Computed effects of mutations in a two-helix minibinder against a 14-3-3 domain

The surface covered by the binder is a helical face of a 14-3-3 domain-containing protein, where aliphatic and aromatic side chains are interspersed with acidic and polar ones. 14-3-3 proteins are best known for binding phosphorylated partner proteins. The binder is a 63-residue minibinder that lays two helices on this face. All structures and binding effects described here were computed from models, and none has been tested in the laboratory.

Target sequence: MKGDYHRYLAEFQHTDDRKKSSNDALEAYKSAQTIASQELPPTHPIRLGLALNFSVFYYEIMSSPDRACHLAKQAFDDAIAELDTLSEESYKDSTLIMQLLRDNLTLWTSDQDENPSGTGEDPQVEDL
Starting binder sequence: QKKKEIRSKIYSKNAKVEAKLFSQLEDLKNSDDFDEDEIKKVEKKLLKLTKDFIEFNKKIRLQ

This is the structural model for those sequences.
């Protein structure tokens, strides 16, 4: 029988390994992002939705607001550059998700600028 | 503290489901012997996952 994805989601609710779970999630989002970029236009709602979800993951779970903002801005800007690829069937979903990306970016940039003690993180070498 | 732990688990589970669906989408799009109906089914699942997660985030409070 096909243990479909709904059952798979239910199984996740019993896992309690936070650090391993976060690393697995990061790899999962990166894999999905690669596929979405290869297979879908930047205005496609499931590509935009992945970017939204991945950016929130960076912000809330990985405590990486810089990466969250960069990802959200990149997805929004890529979609803006190709607005003529919006489809009649999905443009409402696409524009809603684009608005949510922008809303998060505005909120997250305001939070970063409020207390700039580590200001503009020097572009020194980072392992990531 | 309990809320952040629960959110972390939900985000991790969502990521794994989404990645699995995208991997399935890639396989279907690159196969010579599939039809478009299966691709549409996976795309609908991905869209539903996205919309459900948006509603979850609204309820948790995104300011």
């Amino acid at each position: 029988m096909k243990g479909d994805y709904h059952r798979y989601l239910a199984e996740f609710q019993h896992t309690d390994d936070r650090k391993k779970s976060s690393n697995d999630a990061l790899e999962a989002y990166k894999s999905a992002q690669t596929i979405a970029s290869q297979e879908l236009p930047p205005t496609h709602p499931i590509r935009l939705g992945l970017a939204l979800n991945f950016s929130v993951f960076y912000y809330e779970i990985m405590s990486s607001p810089d990466r969250a903002c960069h990802l959200a801005k990149q997805a929004f800007d890529d979609a803006i550059a190709e607005l003529d690829t919006l489809s009649e069937e999905s443009y409402k979903d696409s524009t809603l998700i684009m608005q949510l990306l922008r809303d998060n970016l505005t909120l997250w940039t305001s939070d970063q600028d409020e207390n700039p003690s580590g200001t503009g993180e020097d572009p020194q070498v980072e392992d990531l | 503290q309990k809320k952040k732990e629960i959110r972390s688990k939900i985000y991790s589970k969502n990521a794994k489901v989404e990645a699995k669906l995208f991997s399935q989408l890639e396989d279907l799009k690159n196969s010579d012997d599939f039809d478009e109906d299966e691709i549409k089914k996976v795309e609908k699942k991905l869209l539903k996952l996205t919309k459900d997660f948006i509603e979850f985030n609204k309820k948790i409070r995104l300011q």

In the starting model, the binder's first helix ran along the target from Ile61 to Glu39. Tyr11 packed on Val56, Phe57 and Ile61, Ala15 on Ala25 and Tyr29, and Phe22 on a pocket formed by Ala32, Ile35, Ala36, Ile46 and Leu50. The second helix placed Leu46 and Leu47 on Pro45 and Ile46, Ile54 on Leu52 and Leu100, and Lys51 in a salt bridge with Asp93. Each variant below is compared with the parent, meaning the best design up to that point.

The first variant carried Asn30→Tyr, near the end of the binder's first helix. Predicted binding was essentially unchanged, and the parent was kept. Asn30 had barely touched the target's Glu39, whereas Tyr30 packed on it and hydrogen-bonded to it, and the neighboring binder residue Lys29 gained a hydrogenbond to the Glu39 backbone. These contacts all fell on one polar residue, which may be why they added little.

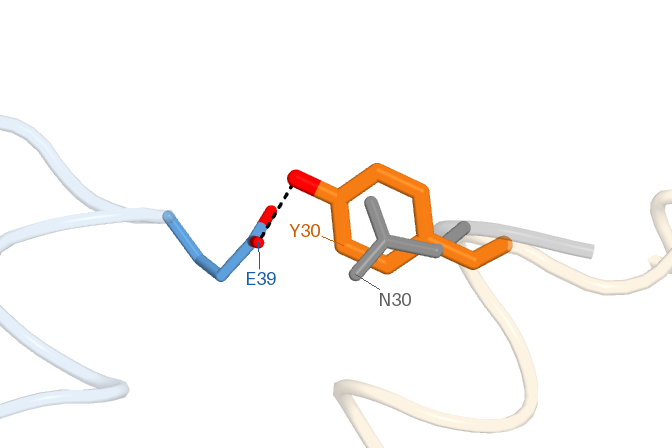
Close-up of Asn30→Tyr, with the old side chain in gray, the new one in orange and the target's Glu39 in blue. In every panel, a dashed line is a polar contact in that particular model; the description keeps to bonds found in a majority of the models.

Ile54→Val shortened a side chain on the second helix. The model again gave a variant about level with its parent, which stayed in place. Ile54 had packed on the target's Leu52 and Leu100, and Val54 kept only Leu100. The loss of a single methylene group from a side chain that remained greasy is a small change, consistent with the small effect.

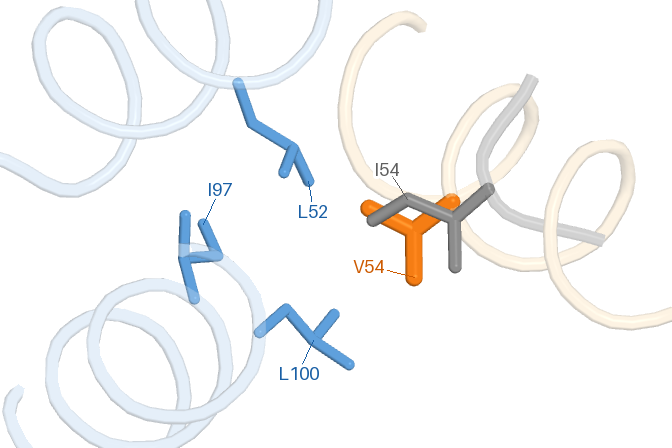
Close-up of Ile54→Val, with the target's Leu52, Ile97 and Leu100.

Ala19→Tyr replaced a small residue in the middle of the first helix with a large aromatic one. The variant was a better predicted binder and became the new parent. Ala19 had packed only on the target's Ala28, while Tyr19 covered both Ala28 and Ser31. The likely reason is size: the target residues here are small, and a larger side chain can cover more of them.

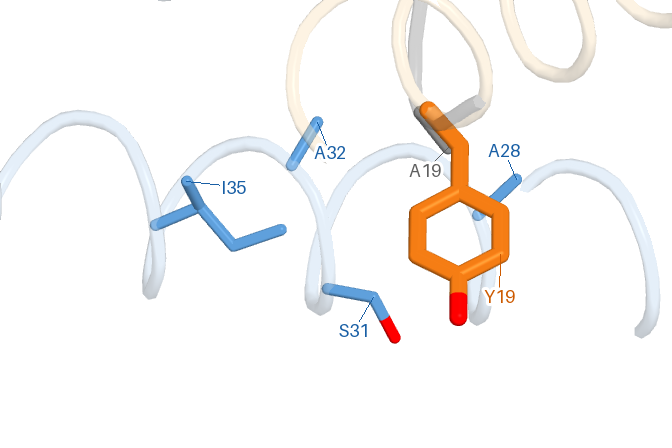
Close-up of Ala19→Tyr, with the target's Ala28, Ser31, Ala32 and Ile35.

Asn30→His was then made in the Tyr19 parent. It left predicted binding unchanged, so Asn30 was retained. In this parent Asn30 already hydrogen-bonded to the target's Glu39. His30 kept that bond and added some packing on the same residue, so the interaction was much the same in kind.

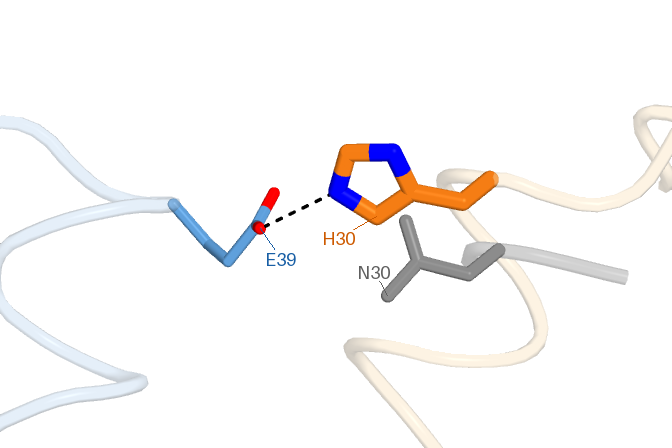
Close-up of Asn30→His, with the target's Glu39.

The next variant combined four mutations: Lys4→Met, Ser12→Gln and Asn14→His on the first helix, and Lys51→Phe on the second. It was more likely to bind, by the model, and replaced the parent. Met4 packed on the target's Ile61, which Lys4 had not touched. Gln12 exchanged a hydrogen bond to Ser21 for one to Asp24 and packed on both residues. His14 kept the hydrogen bond to Tyr29 and added packing on Tyr29 and Asn53. Phe51 gave up the salt bridge with Asp93 but packed on Asp93, Leu96 and Ile97. Elsewhere, the backbone of the binder's Thr50 gained a hydrogen bond to Asn53, while Arg7 lost its salt bridge with Glu60 and Glu18 its hydrogen bond to Asn53. Greater hydrophobic contact probably contributed, but the four mutations were not separated and none can be credited alone.

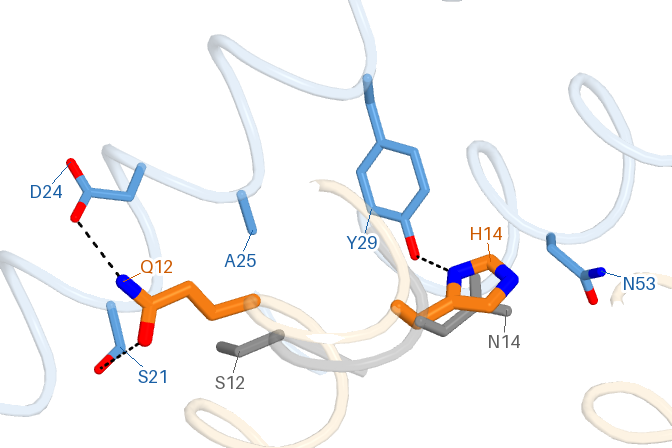
Close-up of Ser12→Gln and Asn14→His, with the target's Ser21, Asp24, Ala25, Tyr29 and Asn53.

Phe22→Leu, Glu26→Gln and Asn30→His were introduced together along the first helix. This variant was also a better predicted binder, and it became the parent. Leu22 still packed on the target's Ala32, Ile35 and Ala36 but no longer reached Ile46 or Leu50. Glu26 had sat close to the target's Glu39, a residue of like charge; Gln26 kept the packing there and hydrogen-bonded to Gln38 and Glu39. His30 kept the bond to Glu39. Removing the clash of charges is a plausible source of the gain, though the contribution of each mutation remains unresolved. Asn30→His alone had made no difference in the earlier parent.

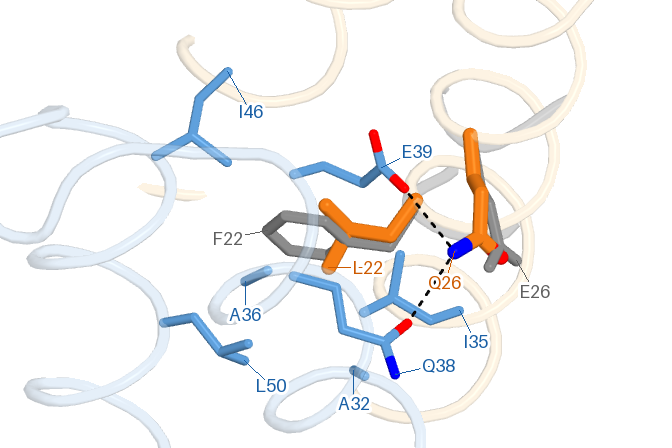
Close-up of Phe22→Leu and Glu26→Gln, with the target's Ala32, Ile35, Ala36, Gln38, Glu39, Ile46 and Leu50.

Lys29→Arg exchanged one basic residue for another near the same acidic corner. Predicted binding was unchanged, and Lys29 stayed. Lys29 had made only slight contact with the target's Glu39 and Leu40, while Arg29 formed a salt bridge with Glu39 and a hydrogen bond to its backbone. The contacts alone would suggest a gain. The cost of stripping water from the charged groups may have offset it.

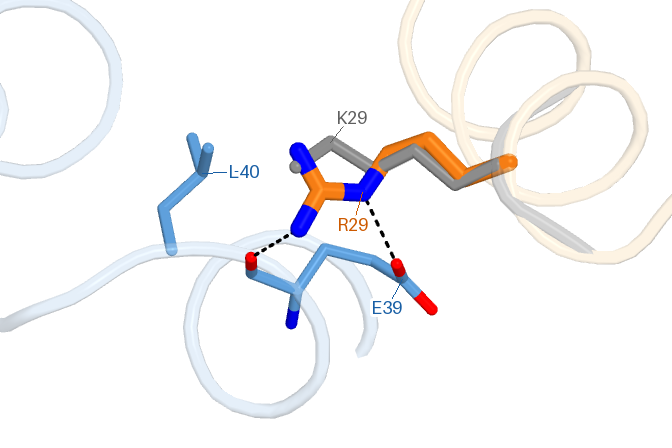
Close-up of Lys29→Arg, with the target's Glu39 and Leu40.

Phe53→Met, on the second helix, replaced an aromatic side chain with a flexible aliphatic one. The model ranked the variant level with the parent, which was retained. Both side chains packed on the target's Asn53 and nothing else. With only one polar neighbor to cover, the aromatic ring seems to have offered no particular advantage.

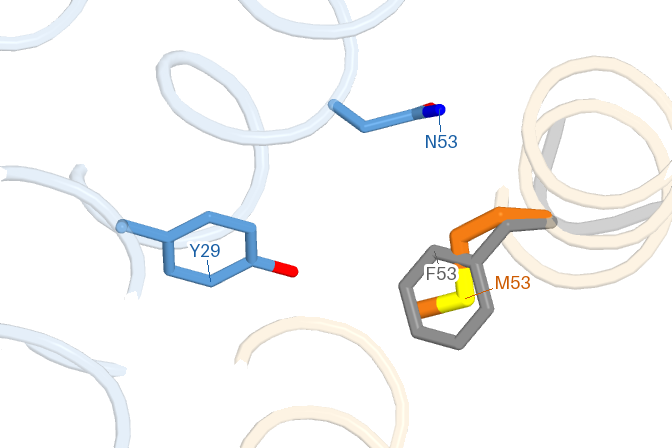
Close-up of Phe53→Met, with the target's Tyr29 and Asn53.

Phe51→Arg, Ile54→Ala and Asn57→Asp changed three positions along the second helix. The combination was predicted to impair binding severely, and the parent stood. Arg51 formed a salt bridge with the target's Asp93, but the packing of Phe51 on Ile97 was gone. Ala54 scarcely reached Leu52 and Leu100, and Asp57 lost both the hydrogen bond to Asn53 and the packing on Val56. The Thr50 backbone bond to Asn53 disappeared as well. Loss of hydrophobic cover is the likeliest general cause, but the damage cannot be divided among the three mutations.

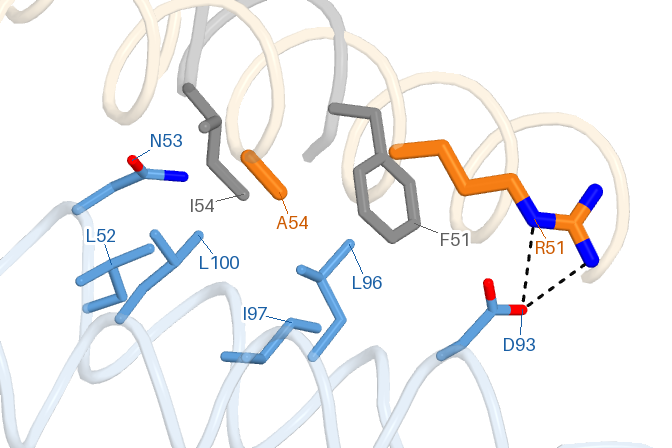
Close-up of Ile54→Ala and Phe51→Arg, with the target's Leu52, Asn53, Asp93, Leu96, Ile97 and Leu100.

A four-mutation variant combined Ser8→Ile and Gln26→Arg on the first helix with Thr50→Ser and Arg61→Ala on the second. Its predicted binding was about the same as the parent's, so none of the four was carried forward. Ser8 had hydrogen-bonded to the target's Ser21 and Ser22 and to the backbone of Arg18 and Ser22; Ile8 instead packed on Arg18, Ser21 and Ile61. Arg26 kept the packing on Ile35 and Glu39 without the hydrogen bonds. Ser50 lost the packing on Gly49 but kept its backbone bond to Asn53. Ala61 gave up a salt bridge with Glu60 and packing on Leu107. Gains and losses may have canceled, or each may have been small.

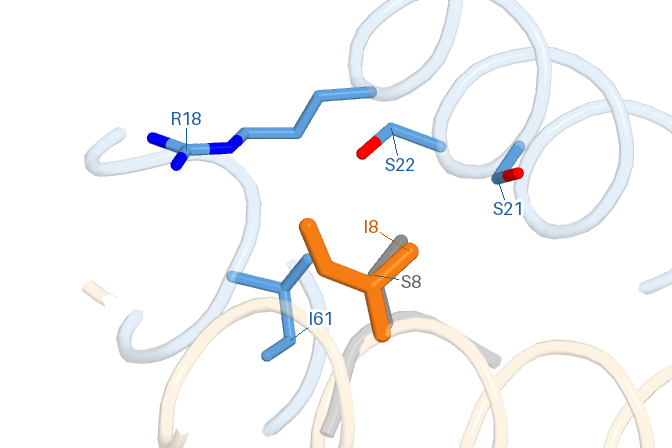
Close-up of Ser8→Ile, with the target's Arg18, Ser21, Ser22 and Ile61.

Ala15→Ser, Glu18→Asp, Leu46→Phe and Leu47→Val made modest changes in size or polarity across both helices. The variant was nevertheless a far poorer predicted binder, and the parent was kept. At the mutated positions the target contacts were the same as before: residue 15 on Ala25, Ala28 and Tyr29, residue 18 on Leu50, and residues 46 and 47 on Pro45 and Ile46. The losses lay elsewhere on the second helix, where Thr50 lost its backbone bond to Asn53, Ile54 its packing on Leu100 and Asn57 its packing on Val56. The second helix may have shifted, but the contacts do not show which mutation was responsible.

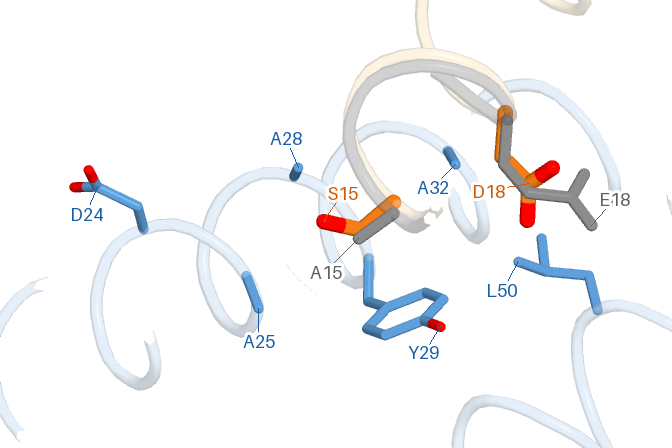
Close-up of Ala15→Ser and Glu18→Asp, with the target's Asp24, Ala25, Ala28, Tyr29, Ala32 and Leu50.

Lys16→Glu reversed a charge on the first helix. It did not change predicted binding, and Lys16 remained. Lys16 had only grazed the target's Asp24 and Ala28, and Glu16 made just a slight contact with Ala28. So loose a contact probably gave the charge little influence.

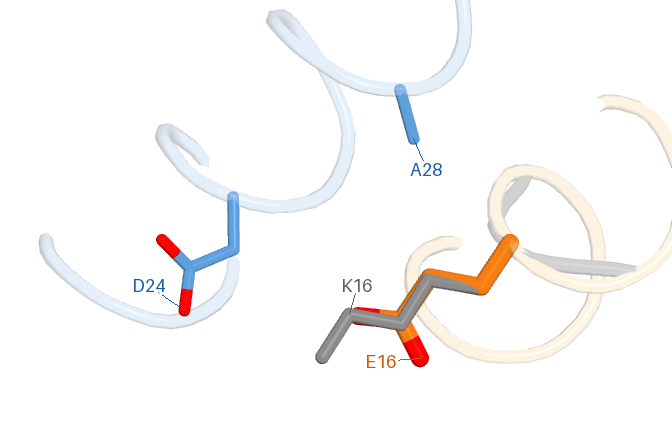
Close-up of Lys16→Glu, with the target's Asp24 and Ala28.

Glu5→Asp and Tyr11→Thr on the first helix were joined by Thr50→Gln on the second. The variant was about as likely to bind as its parent, by the model, and was not adopted. Asp5 formed a salt bridge with the target's Arg18, which Glu5 had barely touched. Thr11 kept Phe57 but lost Tyr29 and Ile61. Gln50 packed on Ile46 and Gly49, hydrogen-bonded to the backbone of Ile46 and kept its own backbone bond to Asn53. The new polar contacts may have made up for the lost aromatic packing, so the result does not show that Tyr11 is dispensable.

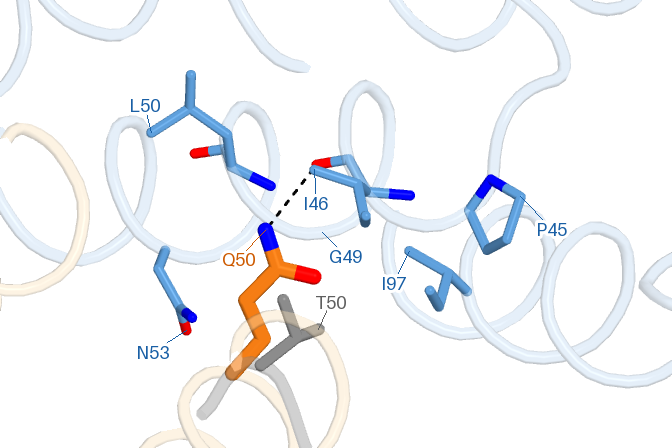
Close-up of Thr50→Gln, with the target's Pro45, Ile46, Gly49, Leu50, Asn53 and Ile97.

Lys40→Met fell near the start of the second helix. Predicted binding was unchanged, and the parent remained as it was. Neither side chain made a steady contact with the target, which is enough to account for the result.

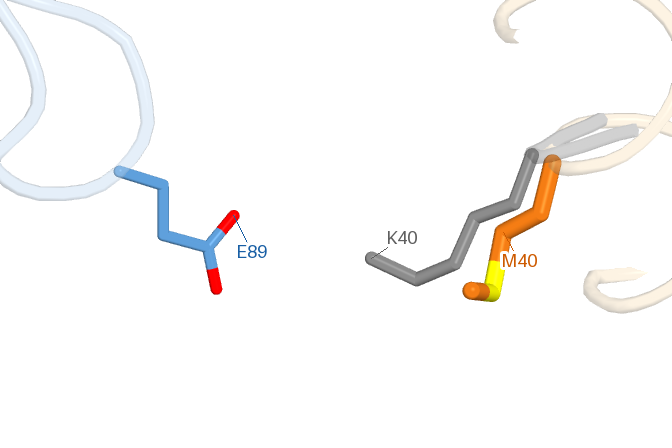
Close-up of Lys40→Met, with the target's Glu89.

Tyr19→Phe removed a single hydroxyl group from the middle of the first helix. The two versions were predicted to bind about equally well, and Tyr19 was kept. Both rings packed on the target's Ser31, Ala32 and Ile35. The hydroxyl had made no recorded bond to the target, so its loss would be expected to matter little.

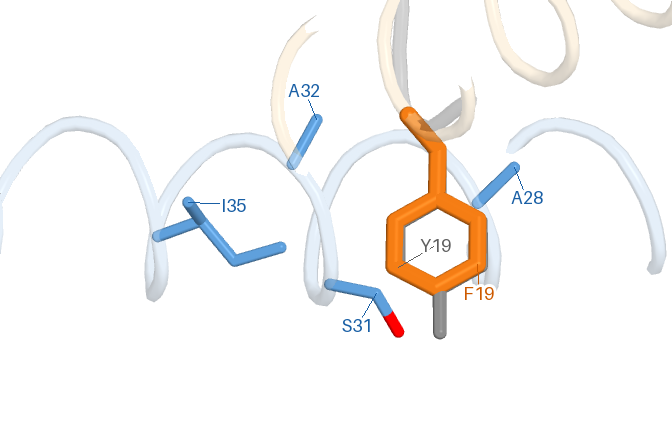
Close-up of Tyr19→Phe, with the target's Ala28, Ser31, Ala32 and Ile35.

Met4→Lys and Lys29→Met on the first helix were combined with Arg61→Tyr near the end of the second. The variant was less likely to bind, by the model, and the parent was retained. Lys4 lost the packing of Met4 on the target's Ile61 and only brushed Arg18. Met29 packed on Glu39, a poor match for a greasy side chain. Tyr61 gave up the salt bridge with Glu60 and touched Val56, Asn104, Leu107 and Trp108 only lightly. Thr50 and Asn57 also lost their hydrogen bonds to Asn53. Poorer hydrophobic contact may explain part of the drop, but the three mutations cannot be told apart.

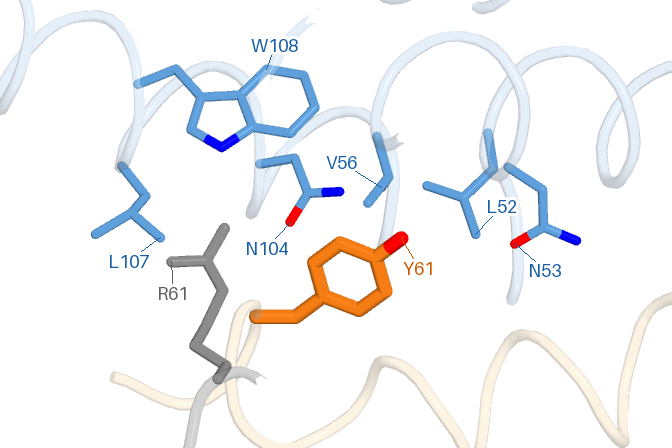
Close-up of Arg61→Tyr, with the old binder laid onto the new pose and the target's Leu52, Asn53, Val56, Asn104, Leu107 and Trp108.

Tyr19→Trp placed a larger aromatic side chain at the same mid-helix position. Predicted binding held steady, and Tyr19 stayed. Trp19 packed on the target's Ala28, Ser31 and Ala32, gaining Ala28 but losing Ile35. One small hydrophobic contact was in effect traded for another.

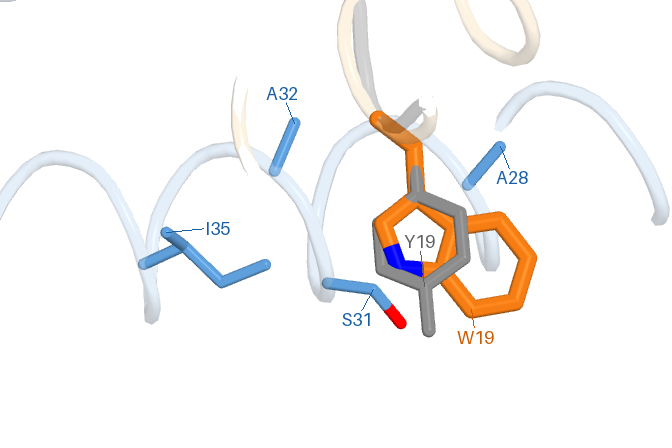
Close-up of Tyr19→Trp, with the target's Ala28, Ser31, Ala32 and Ile35.

Ser8→Ile was also made on its own. The variant matched its parent in predicted binding, and Ser8 was retained. The hydrogen bonds of Ser8 to the target's Ser21 and Ser22, and to the backbone of Arg18 and Ser22, gave way to packing on Arg18, Ser21 and Ile61, while the binder's Met4 lost its own packing on Ile61. Polar and greasy contacts seem to be roughly interchangeable here, partly because Ile8 took over a surface that Met4 had already covered.

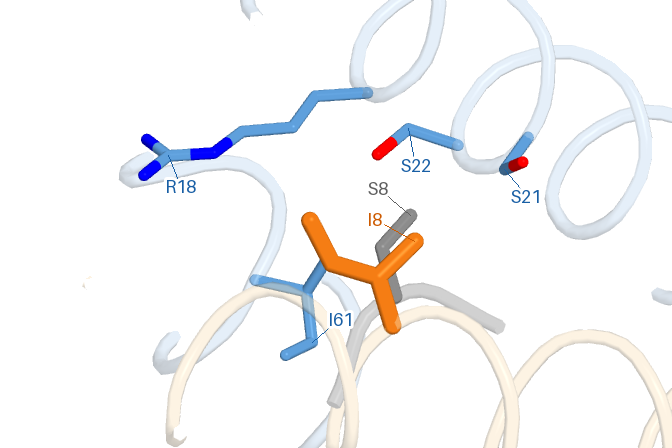
Close-up of Ser8→Ile, with the target's Arg18, Ser21, Ser22 and Ile61.

The best design was therefore the parent established by Phe22→Leu, Glu26→Gln and Asn30→His, which also carried Ala19→Tyr, Lys4→Met, Ser12→Gln, Asn14→His and Lys51→Phe. It was a far better predicted binder than the starting design, and its interface was modeled with confidence.

Final binder sequence: QKKMEIRSKIYQKHAKVEYKLLSQLQDLKHSDDFDEDEIKKVEKKLLKLTFDFIEFNKKIRLQ

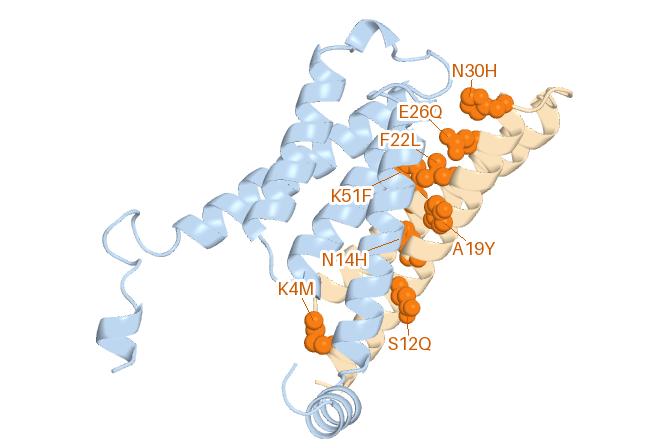
The whole final complex, with the target in pale blue, the binder in pale orange and the side chains that differ from the start as orange spheres.

Taken together, the predictions favor a binder that covers the greasy parts of this surface and meets its acidic residues with neutral or basic groups. The clearest lesson concerns position 19, where an aromatic side chain over the target's Ala28, Ser31, Ala32 and Ile35 improved on alanine, and tyrosine, phenylalanine and tryptophan served about equally well. At position 26, near Glu39, the predictions favor glutamine over glutamate, with arginine apparently tolerated, though these changes were always made in company. Position 30 accepted asparagine, tyrosine or histidine, and stronger contacts with Glu39 from positions 29 and 30 brought no gain by themselves.

On the second helix, a hydrophobic residue at position 51 beside Asp93 and Ile97 and a branched aliphatic one at position 54 against Leu100 appear favorable; valine sufficed at position 54 in the starting design. Replacing both, together with Asn57, was costly. Leu46 and Leu47, along with Ala15 and Glu18, are best left alone, since even conservative changes to all four together were predicted to be harmful. All three variants predicted to bind less well than their parent also lost the Thr50 backbone bond to the target's Asn53 and the packing of Asn57 on Val56, so preserving the seating of the second helix seems prudent, although this is an association and not a proven cause. Position 8 accepted either serine or isoleucine, and positions 16 and 40, which made little or no contact with the target, offered little to gain.